The binder covers a patch of short helices and adjoining loops on its target, a regulatory protein for the glycine cleavage pathway from Gammaproteobacteria.

Target: MSNPHTLPPMNALRAFEAAGRHLNFRRAADELFVTQGAVAQQVRLLEEHLNVALFIRHAKGVTLTHRGKTYHTEIKHAFETIKNATTALYNAPKTVTISTSPTLQASFYCHAYLI

Starting binder, 70 residues: DLREQMKKYGITEETINYLRNELGFTEEEVKDFIGDFIWERQNGESFDTAFRLAVKEAREERREREREAQ

Predicted structure:
Amino acid sequence: MSNPHTLPPMNALRAFEAAGRHLNFRRAADELFVTQGAVAQQVRLLEEHLNVALFIRHAKGVTLTHRGKTYHTEIKHAFETIKNATTALYNAPKTVTISTSPTLQASFYCHAYLI
Amino acid sequence: DLREQMKKYGITEETINYLRNELGFTEEEVKDFIGDFIWERQNGESFDTAFRLAVKEAREERREREREAQ
Repeated sequence: MSNPHTLPPMNALRAFEAAGRHLNFRRAADELFVTQGAVAQQVRLLEEHLNVALFIRHAKGVTLTHRGKTYHTEIKHAFETIKNATTALYNAPKTVTISTSPTLQASFYCHAYLI
Repeated sequence: DLREQMKKYGITEETINYLRNELGFTEEEVKDFIGDFIWERQNGESFDTAFRLAVKEAREERREREREAQ
């Protein structure tokens, strides 16, 4: 049983998230700039780590299992949260000293703070 | 960029020459090696492990593309 305090390996989660969007390991590999074999291996390792099947293999591609679909939704949301948090660091307005008007700056801060 | 990533992770001209001349890699296999090697190194694998895995996966990718073309 996997340790709930330990995240699965990052490249396994990246491979899984991309494969779940494309439902095609080669297209996921193209997005990630790796081989199809690298994606397939990481997906297998993730399934072994979790002891849960996440994909069903067909002759012409893959589909998510029920558990795979649920897990993919959560992982996609987690990555979007990380992306949004990272974007916010770069787009957050700095409190800049070039604004020397106390009235304008005070109005902005009153809306931004909860004190 | 790709050249900075290759330098960061230790892919040199000597590495590329070894793949071509000693292992007989095609240019497509070299490209596939570079992608997988960097991927494995970024995810914490040692140089030796990443190298071995990237060689294996590049050769398998060529075989897989050949099967798909048939």

The binder meets this patch with its helices 3 and 4. Each step mutates the working design, the best binder so far. All structures and mutation effects here are computed predictions, not measurements.

## Step 1: N43D and E57F

Problem: Binder N43 rests against target N11, and E57 against target G37. Would N43D with E57F tighten or loosen the predicted grip?

Solution: Tighten it, the prediction says, and both mutations are kept. D43 still touches N11, while F57 spreads over target G37, A38 and Q41. A ring plausibly suits the flat surface left by glycine and alanine, though either mutation could be responsible.

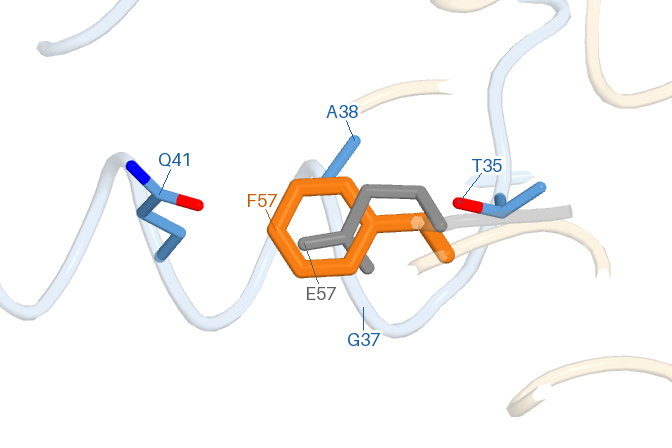
E57F beside target T35, G37, A38 and Q41, with the old side chain gray, the new one orange and target residues blue. Throughout, dashed lines are the polar contacts of just the one model drawn; the discussion ignores those that don't recur across predictions.

## Step 2: D32Y and W39S

Problem: Binder D32 touches target T35. W39 hydrogen-bonds to target N11 and lies against A15, V34, A38, V39 and Q42. Is the D32Y/W39S variant predicted to bind more strongly?

Solution: No, it is modelled as far weaker, with no reliable placement on the target. Serine probably leaves the ring's space empty, although D32Y may contribute.

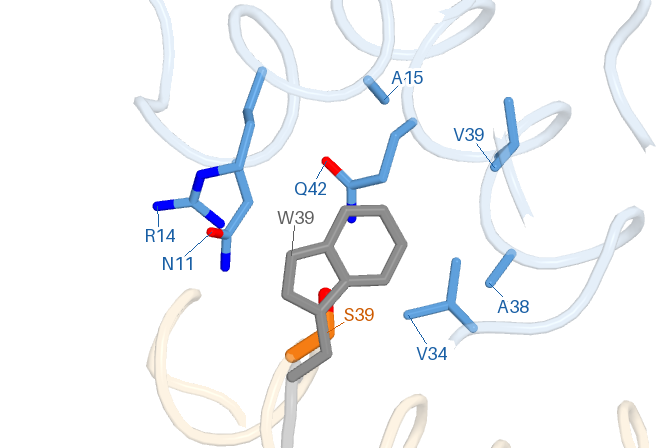
W39S with target N11, A15, V34, A38 and Q42.

## Step 3: W39H and E64Q

Problem: Binder W39 sits between target N11 and V34, while E64 grazes target R26. Are W39H and E64Q expected to increase affinity?

Solution: No, a large decrease is expected, and the binder's position becomes uncertain. Histidine may be too polar for this partly hydrophobic site, but its effect is not isolated.

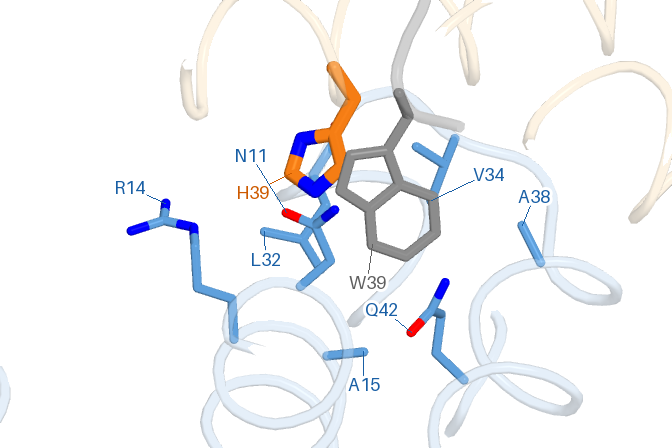
W39H with target N11, A15, V34 and Q42.

## Step 4: E64R

Problem: Binder E64 only brushes target R26. After E64R, does predicted binding go down?

Solution: Yes, predicted binding goes down. R64 hydrogen-bonds to target Q36 but also presses against R26. Repulsion between the two arginines likely outweighs the new bond.

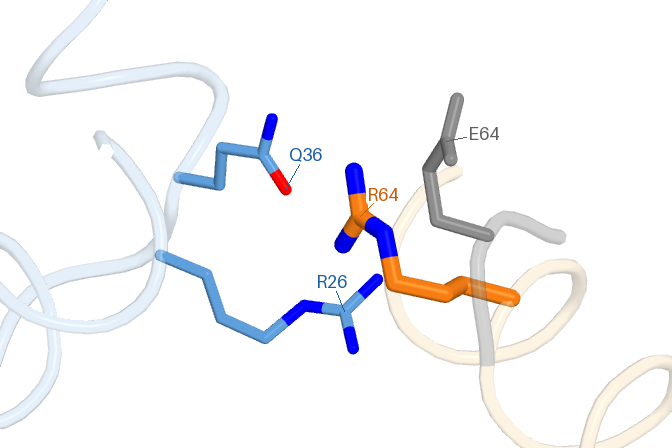
E64R with target R26 and Q36.

## Step 5: D43Q

Problem: Binder D43 lies against target N11. Would D43Q tighten or loosen the modelled grip?

Solution: Loosen it greatly, in the model. Q43 touches target P9, N11 and Q42, so a wider reach is not enough. Target M10 to A12 begin a helix, where exposed backbone NH groups would be expected to favor a short, negative side chain over a longer, neutral one.

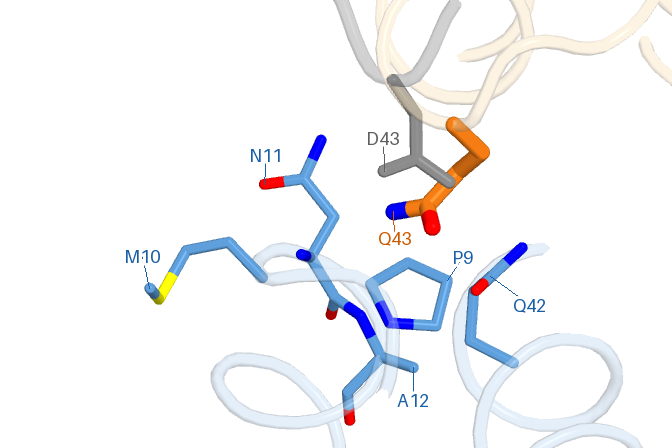
D43Q with target P9 to A12 and Q42.

## Step 6: D43E and E61D

Problem: Binder D43 touches target N11. E61 forms a salt bridge with target R26, touches T35 and hydrogen-bonds to the Q36 backbone. Is the D43E/E61D variant a stronger predicted binder?

Solution: No, it is predicted to be much weaker, and no dependable complex emerges. Both charges are preserved, which suggests that side-chain length matters at one or both positions.

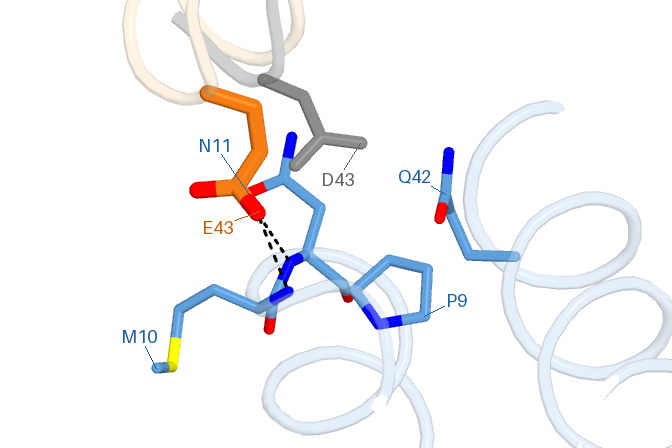
D43E with target P9, M10, N11 and Q42.

## Step 7: Q5L and E40M

Problem: Binder Q5, in helix 1, has no lasting target contact, and E40 grazes target Q42. Are Q5L and E40M expected to increase affinity?

Solution: Yes, an increase is expected, and both join the working design. Neither new residue touches the target consistently, so any benefit is probably indirect. Binder Q42 gains a hydrogen bond to target N11, while D43 gains contact with target P9 and a bond to the M10 backbone.

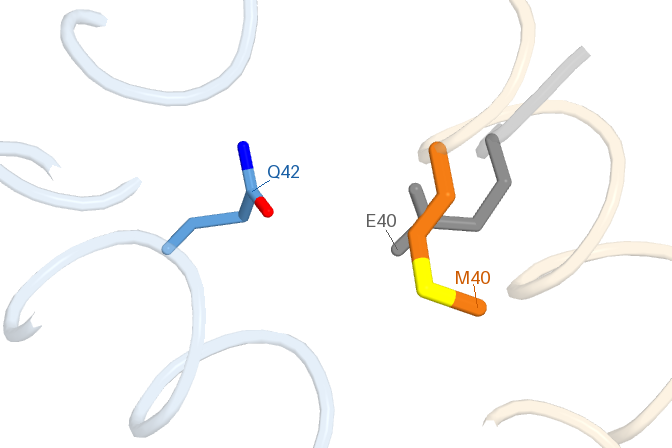
E40M with target Q42.

## Step 8: D43I

Problem: Binder D43 now touches target P9 and N11, and hydrogen-bonds to target Q42 and the backbone of M10, N11 and A12. Does D43I lower predicted binding?

Solution: Yes, predicted binding falls sharply. I43 still touches P9 and N11, but the hydrogen bonds vanish. A hydrocarbon side chain cannot cap the target helix, which likely explains the loss.

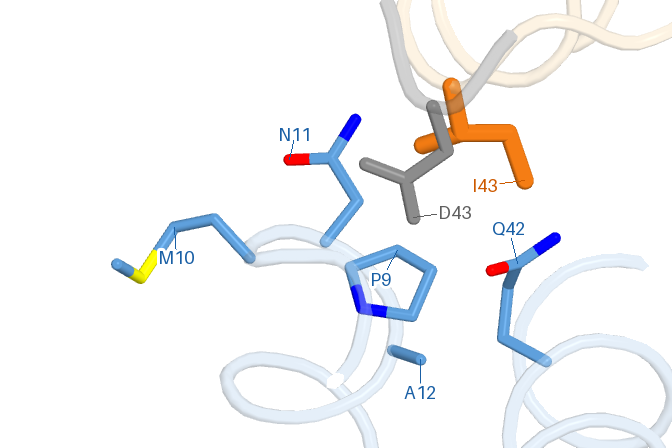
D43I with target P9 to A12 and Q42.

## Step 9: D43T and F57W

Problem: Binder D43 caps the helix at target M10 to A12, and F57 covers target G37, A38 and Q41. Would D43T with F57W tighten or loosen the predicted grip?

Solution: The predicted grip is far looser. W57 covers the same residues, whereas T43 merely brushes target N11 and Q42. The lost cap is the likelier cause.

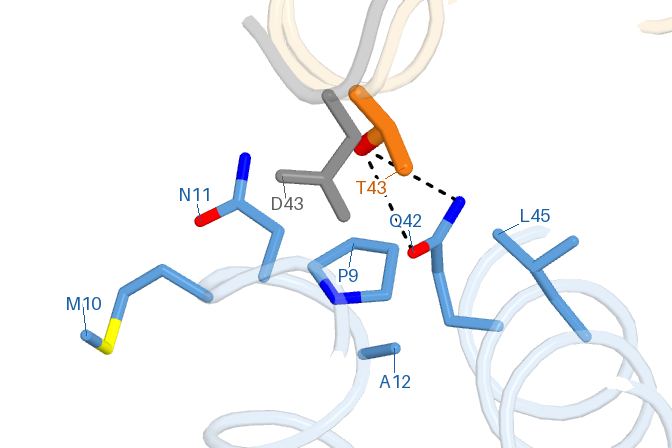
D43T with target P9 to A12, Q42 and L45.

## Step 10: D36P and E64L

Problem: Binder D36 hydrogen-bonds to the side chain and backbone of target T35 and touches A38. E64 grazes target R26. Is the D36P/E64L variant modelled as a stronger binder?

Solution: No, it is modelled as far weaker and finds no convincing position. Proline cannot make those side-chain bonds and may distort helix 3, though E64L could share the blame.

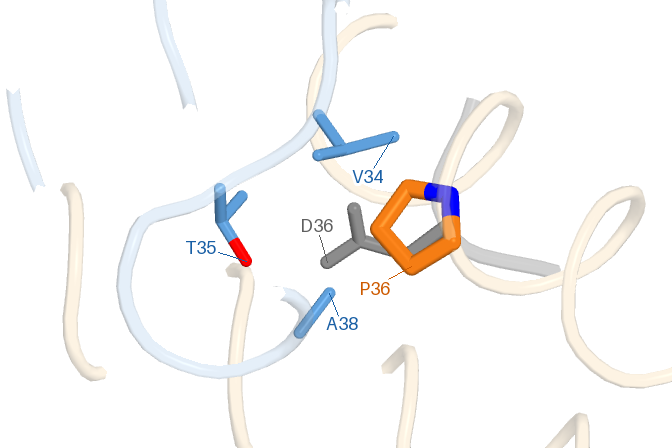
D36P, laid onto the earlier design's pose, with target V34, T35 and A38.

## Step 11: M40Q and E64Y

Problem: Binder M40 has no persistent target contact, and E64 skims target R26. Are M40Q and E64Y expected to raise affinity?

Solution: No, a large drop is expected. Y64 leans on R26, Q40 grazes target N11, Q41 and Q42, and the binder shifts. Binder Q42 loses its bond to N11, and D43 loses its links to target P9 and M10. These losses probably outweigh the new contacts.

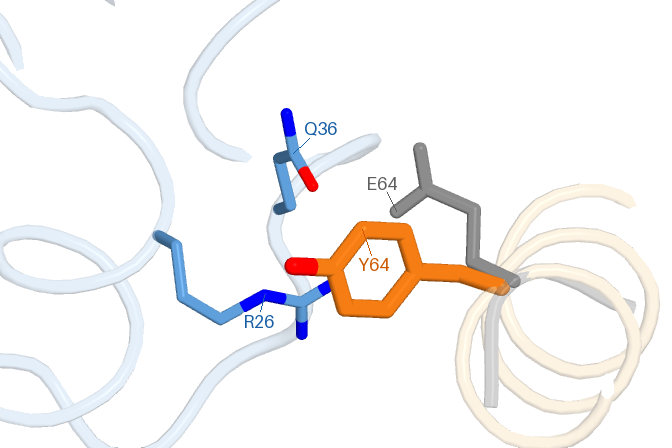
E64Y with target R26 and Q36, the old binder laid onto the new pose.

## Step 12: W39H and E68P

Problem: Binder W39 contacts target N11, A15, V34, A38 and Q42, while E68 forms a salt bridge with target R26. After W39H and E68P, does predicted binding go down?

Solution: Yes, predicted binding drops steeply, with no trustworthy placement. Histidine again looks ill-suited, but proline also removes a charge and may disturb the end of helix 4.

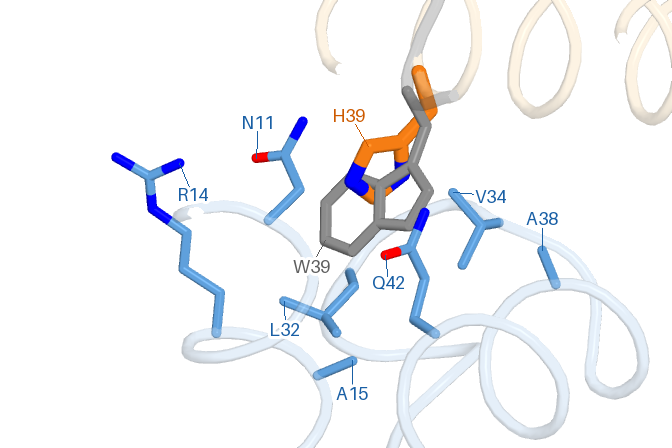
W39H with target N11, A15, V34 and Q42.

## Step 13: F57T

Problem: Binder F57 lies across target G37, A38 and Q41. Would F57T tighten or loosen the computed grip?

Solution: Loosen it considerably, by prediction. T57 still touches G37 and A38 and hydrogen-bonds to Q41, but binder E61 loses its salt bridge to target R26, and binder Q42 its bond to target N11. The broad ring probably helps seat the whole interface.

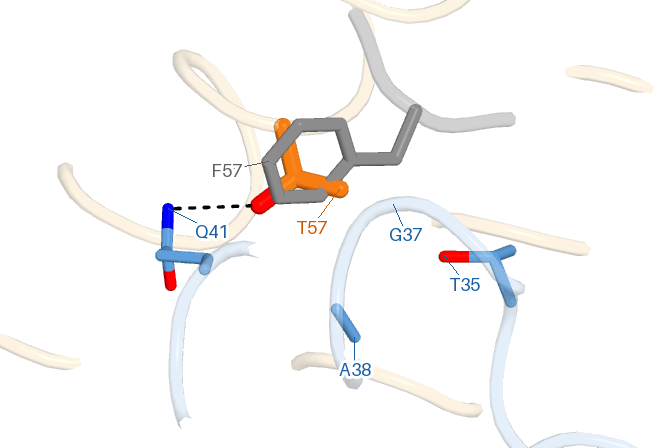
F57T with target T35, G37, A38 and Q41.

## Step 14: D32P and E61R

Problem: Binder D32 and E61 both touch target T35, and E61 pairs with target R26. Is the D32P/E61R variant predicted to be stronger?

Solution: No, the prediction is weaker binding. P32 touches target V34, R61 puts positive charge beside R26, and binder W39 and D43 each lose a hydrogen bond. Turning attraction into repulsion is a plausible cause, though proline may contribute.

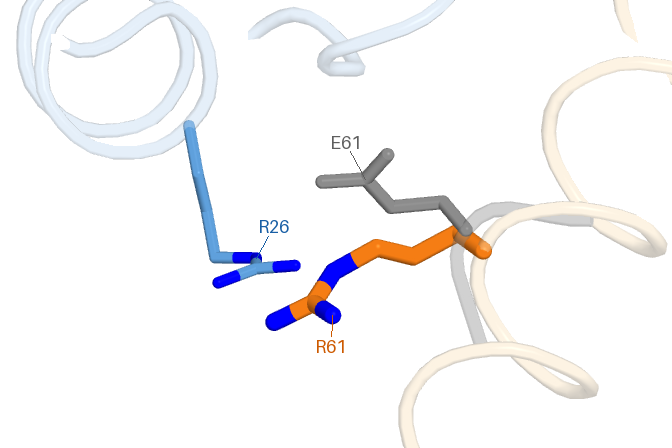
E61R with target R26, the old binder laid onto the new pose.

## Step 15: G35F and F57Q

Problem: Binder G35 brushes target F33 and V34, while F57 covers target G37, A38 and Q41. Are G35F and F57Q expected to increase affinity?

Solution: No, a large decrease is expected. F35 rests on target F33, but Q57 retains only A38, and binder Q42 and D43 each lose a hydrogen bond. As with F57T, losing the ring may unseat the binder.

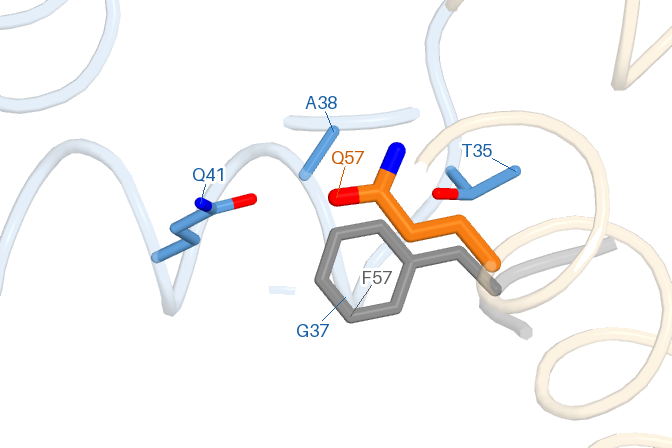
F57Q with target T35, G37, A38 and Q41.

## Step 16: D43R and E64H

Problem: Binder D43 bonds to the backbone of target M10 to A12, and E64 grazes target R26. Do D43R and E64H reduce predicted binding?

Solution: Yes, the predicted fall is large. H64 hydrogen-bonds to R26, and R43 reaches target P9 and Q42, but the backbone bonds disappear. A long, positive side chain is probably a poor match for the start of a helix.

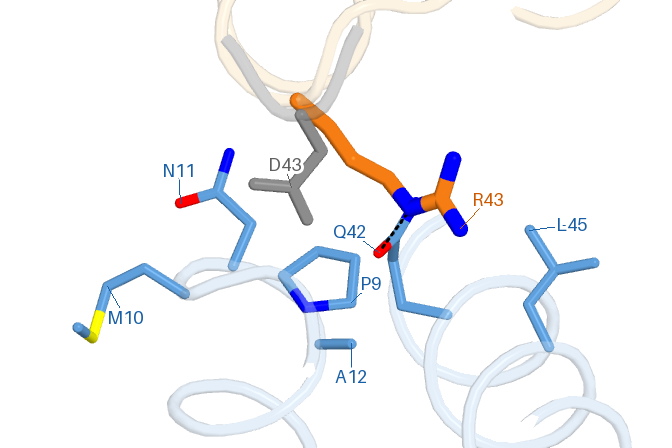
D43R with target P9 to A12, Q42 and L45.

## Step 17: W39F

Problem: Binder W39 makes a backbone hydrogen bond with target N11 and also touches A15, V34, A38 and Q42. Would W39F tighten or loosen the predicted grip?

Solution: Tighten it greatly, in the model, and the mutation is kept. F39 retains the backbone bond and contacts with N11, V34 and Q42, while binder L53 now meets target Q41. The smaller, nonpolar ring may let the helices settle better, though the contacts alone do not explain so large a gain.

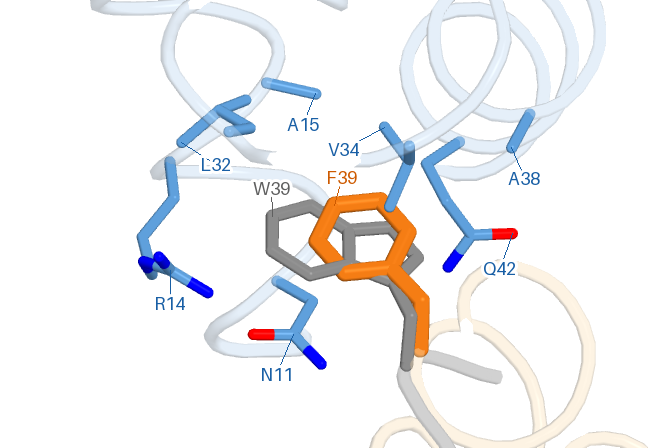
W39F with target N11, A15, V34, A38 and Q42.

## Step 18: Q42L and E61D

Problem: Binder Q42 hydrogen-bonds to target N11, while E61 pairs with target R26 and touches T35. Is the Q42L/E61D variant a stronger predicted binder?

Solution: No, it is predicted to be far weaker. D61 keeps both contacts, but L42 only grazes N11, and binder R65 comes near R26. The lost hydrogen bond and the charge repulsion may both matter.

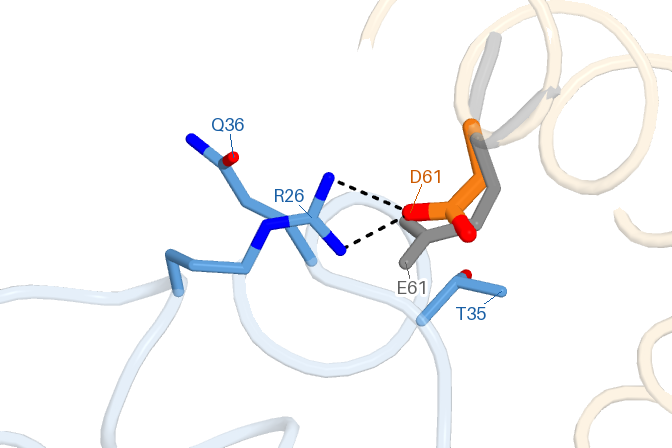
E61D with target R26, T35 and Q36, the old binder laid onto the new pose.

## Step 19: D32S and E64S

Problem: Binder D32 rests on target T35, and E64 skims target R26. Are D32S and E64S expected to increase affinity?

Solution: No, little change is expected, and the working design stays. S32 grazes T35, and S64 hydrogen-bonds to R26. Binder E68 pairs with R26, while R65 nears it and pairs with target D30. Small gains and losses may cancel at this edge.

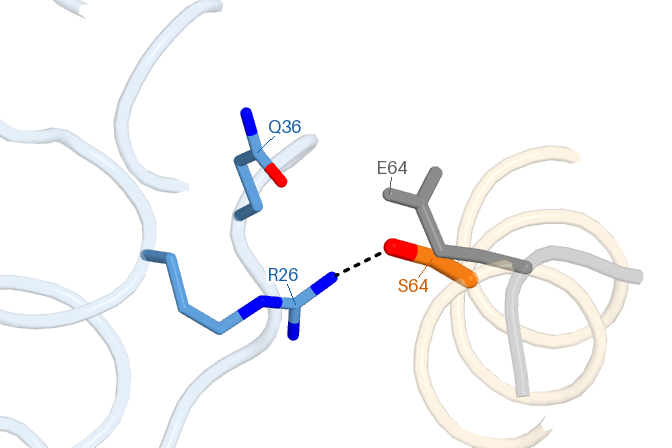
E64S with target R26 and Q36.

## What the target wants

The best design comes from step 17. It carries Q5L, W39F, E40M, N43D and E57F, and is predicted to bind far better than the starting binder.

Final binder: DLRELMKKYGITEETINYLRNELGFTEEEVKDFIGDFIFMRQDGESFDTAFRLAVKFAREERREREREAQ

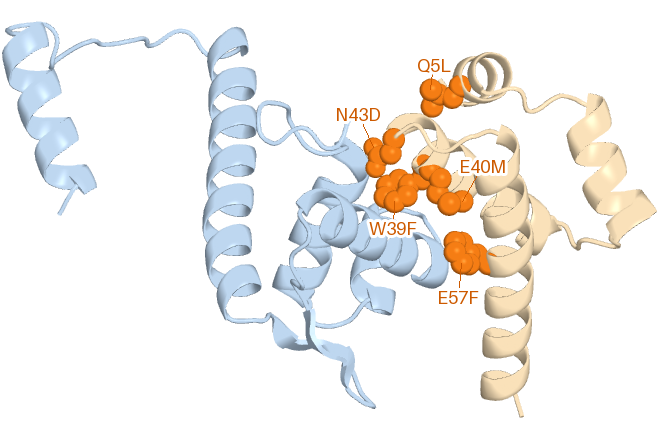
The final complex, with the target pale blue, the binder pale orange and side chains that differ from the start as orange spheres.

The predictions favor three anchors on the binder. Position 43 wants aspartate, short and negative, to cap the helix at target M10 to A12. Position 39 wants a nonpolar ring between target N11 and V34, with phenylalanine preferred to tryptophan. Position 57 wants a broad ring such as phenylalanine over target G37, A38 and Q41.

Around these, the modelled interface uses binder D36 to bond with target T35, binder Q42 to bond with target N11, and binder E61 to pair with target R26, although none was mutated alone. L5 and M40 appear to help indirectly as a pair, and positions 32 and 64 tolerate serine together.

The predictions argue against replacing D43, putting polar side chains such as serine or histidine at 39 or threonine at 57, adding positive charge beside target R26, and probably placing proline in the contacting helices.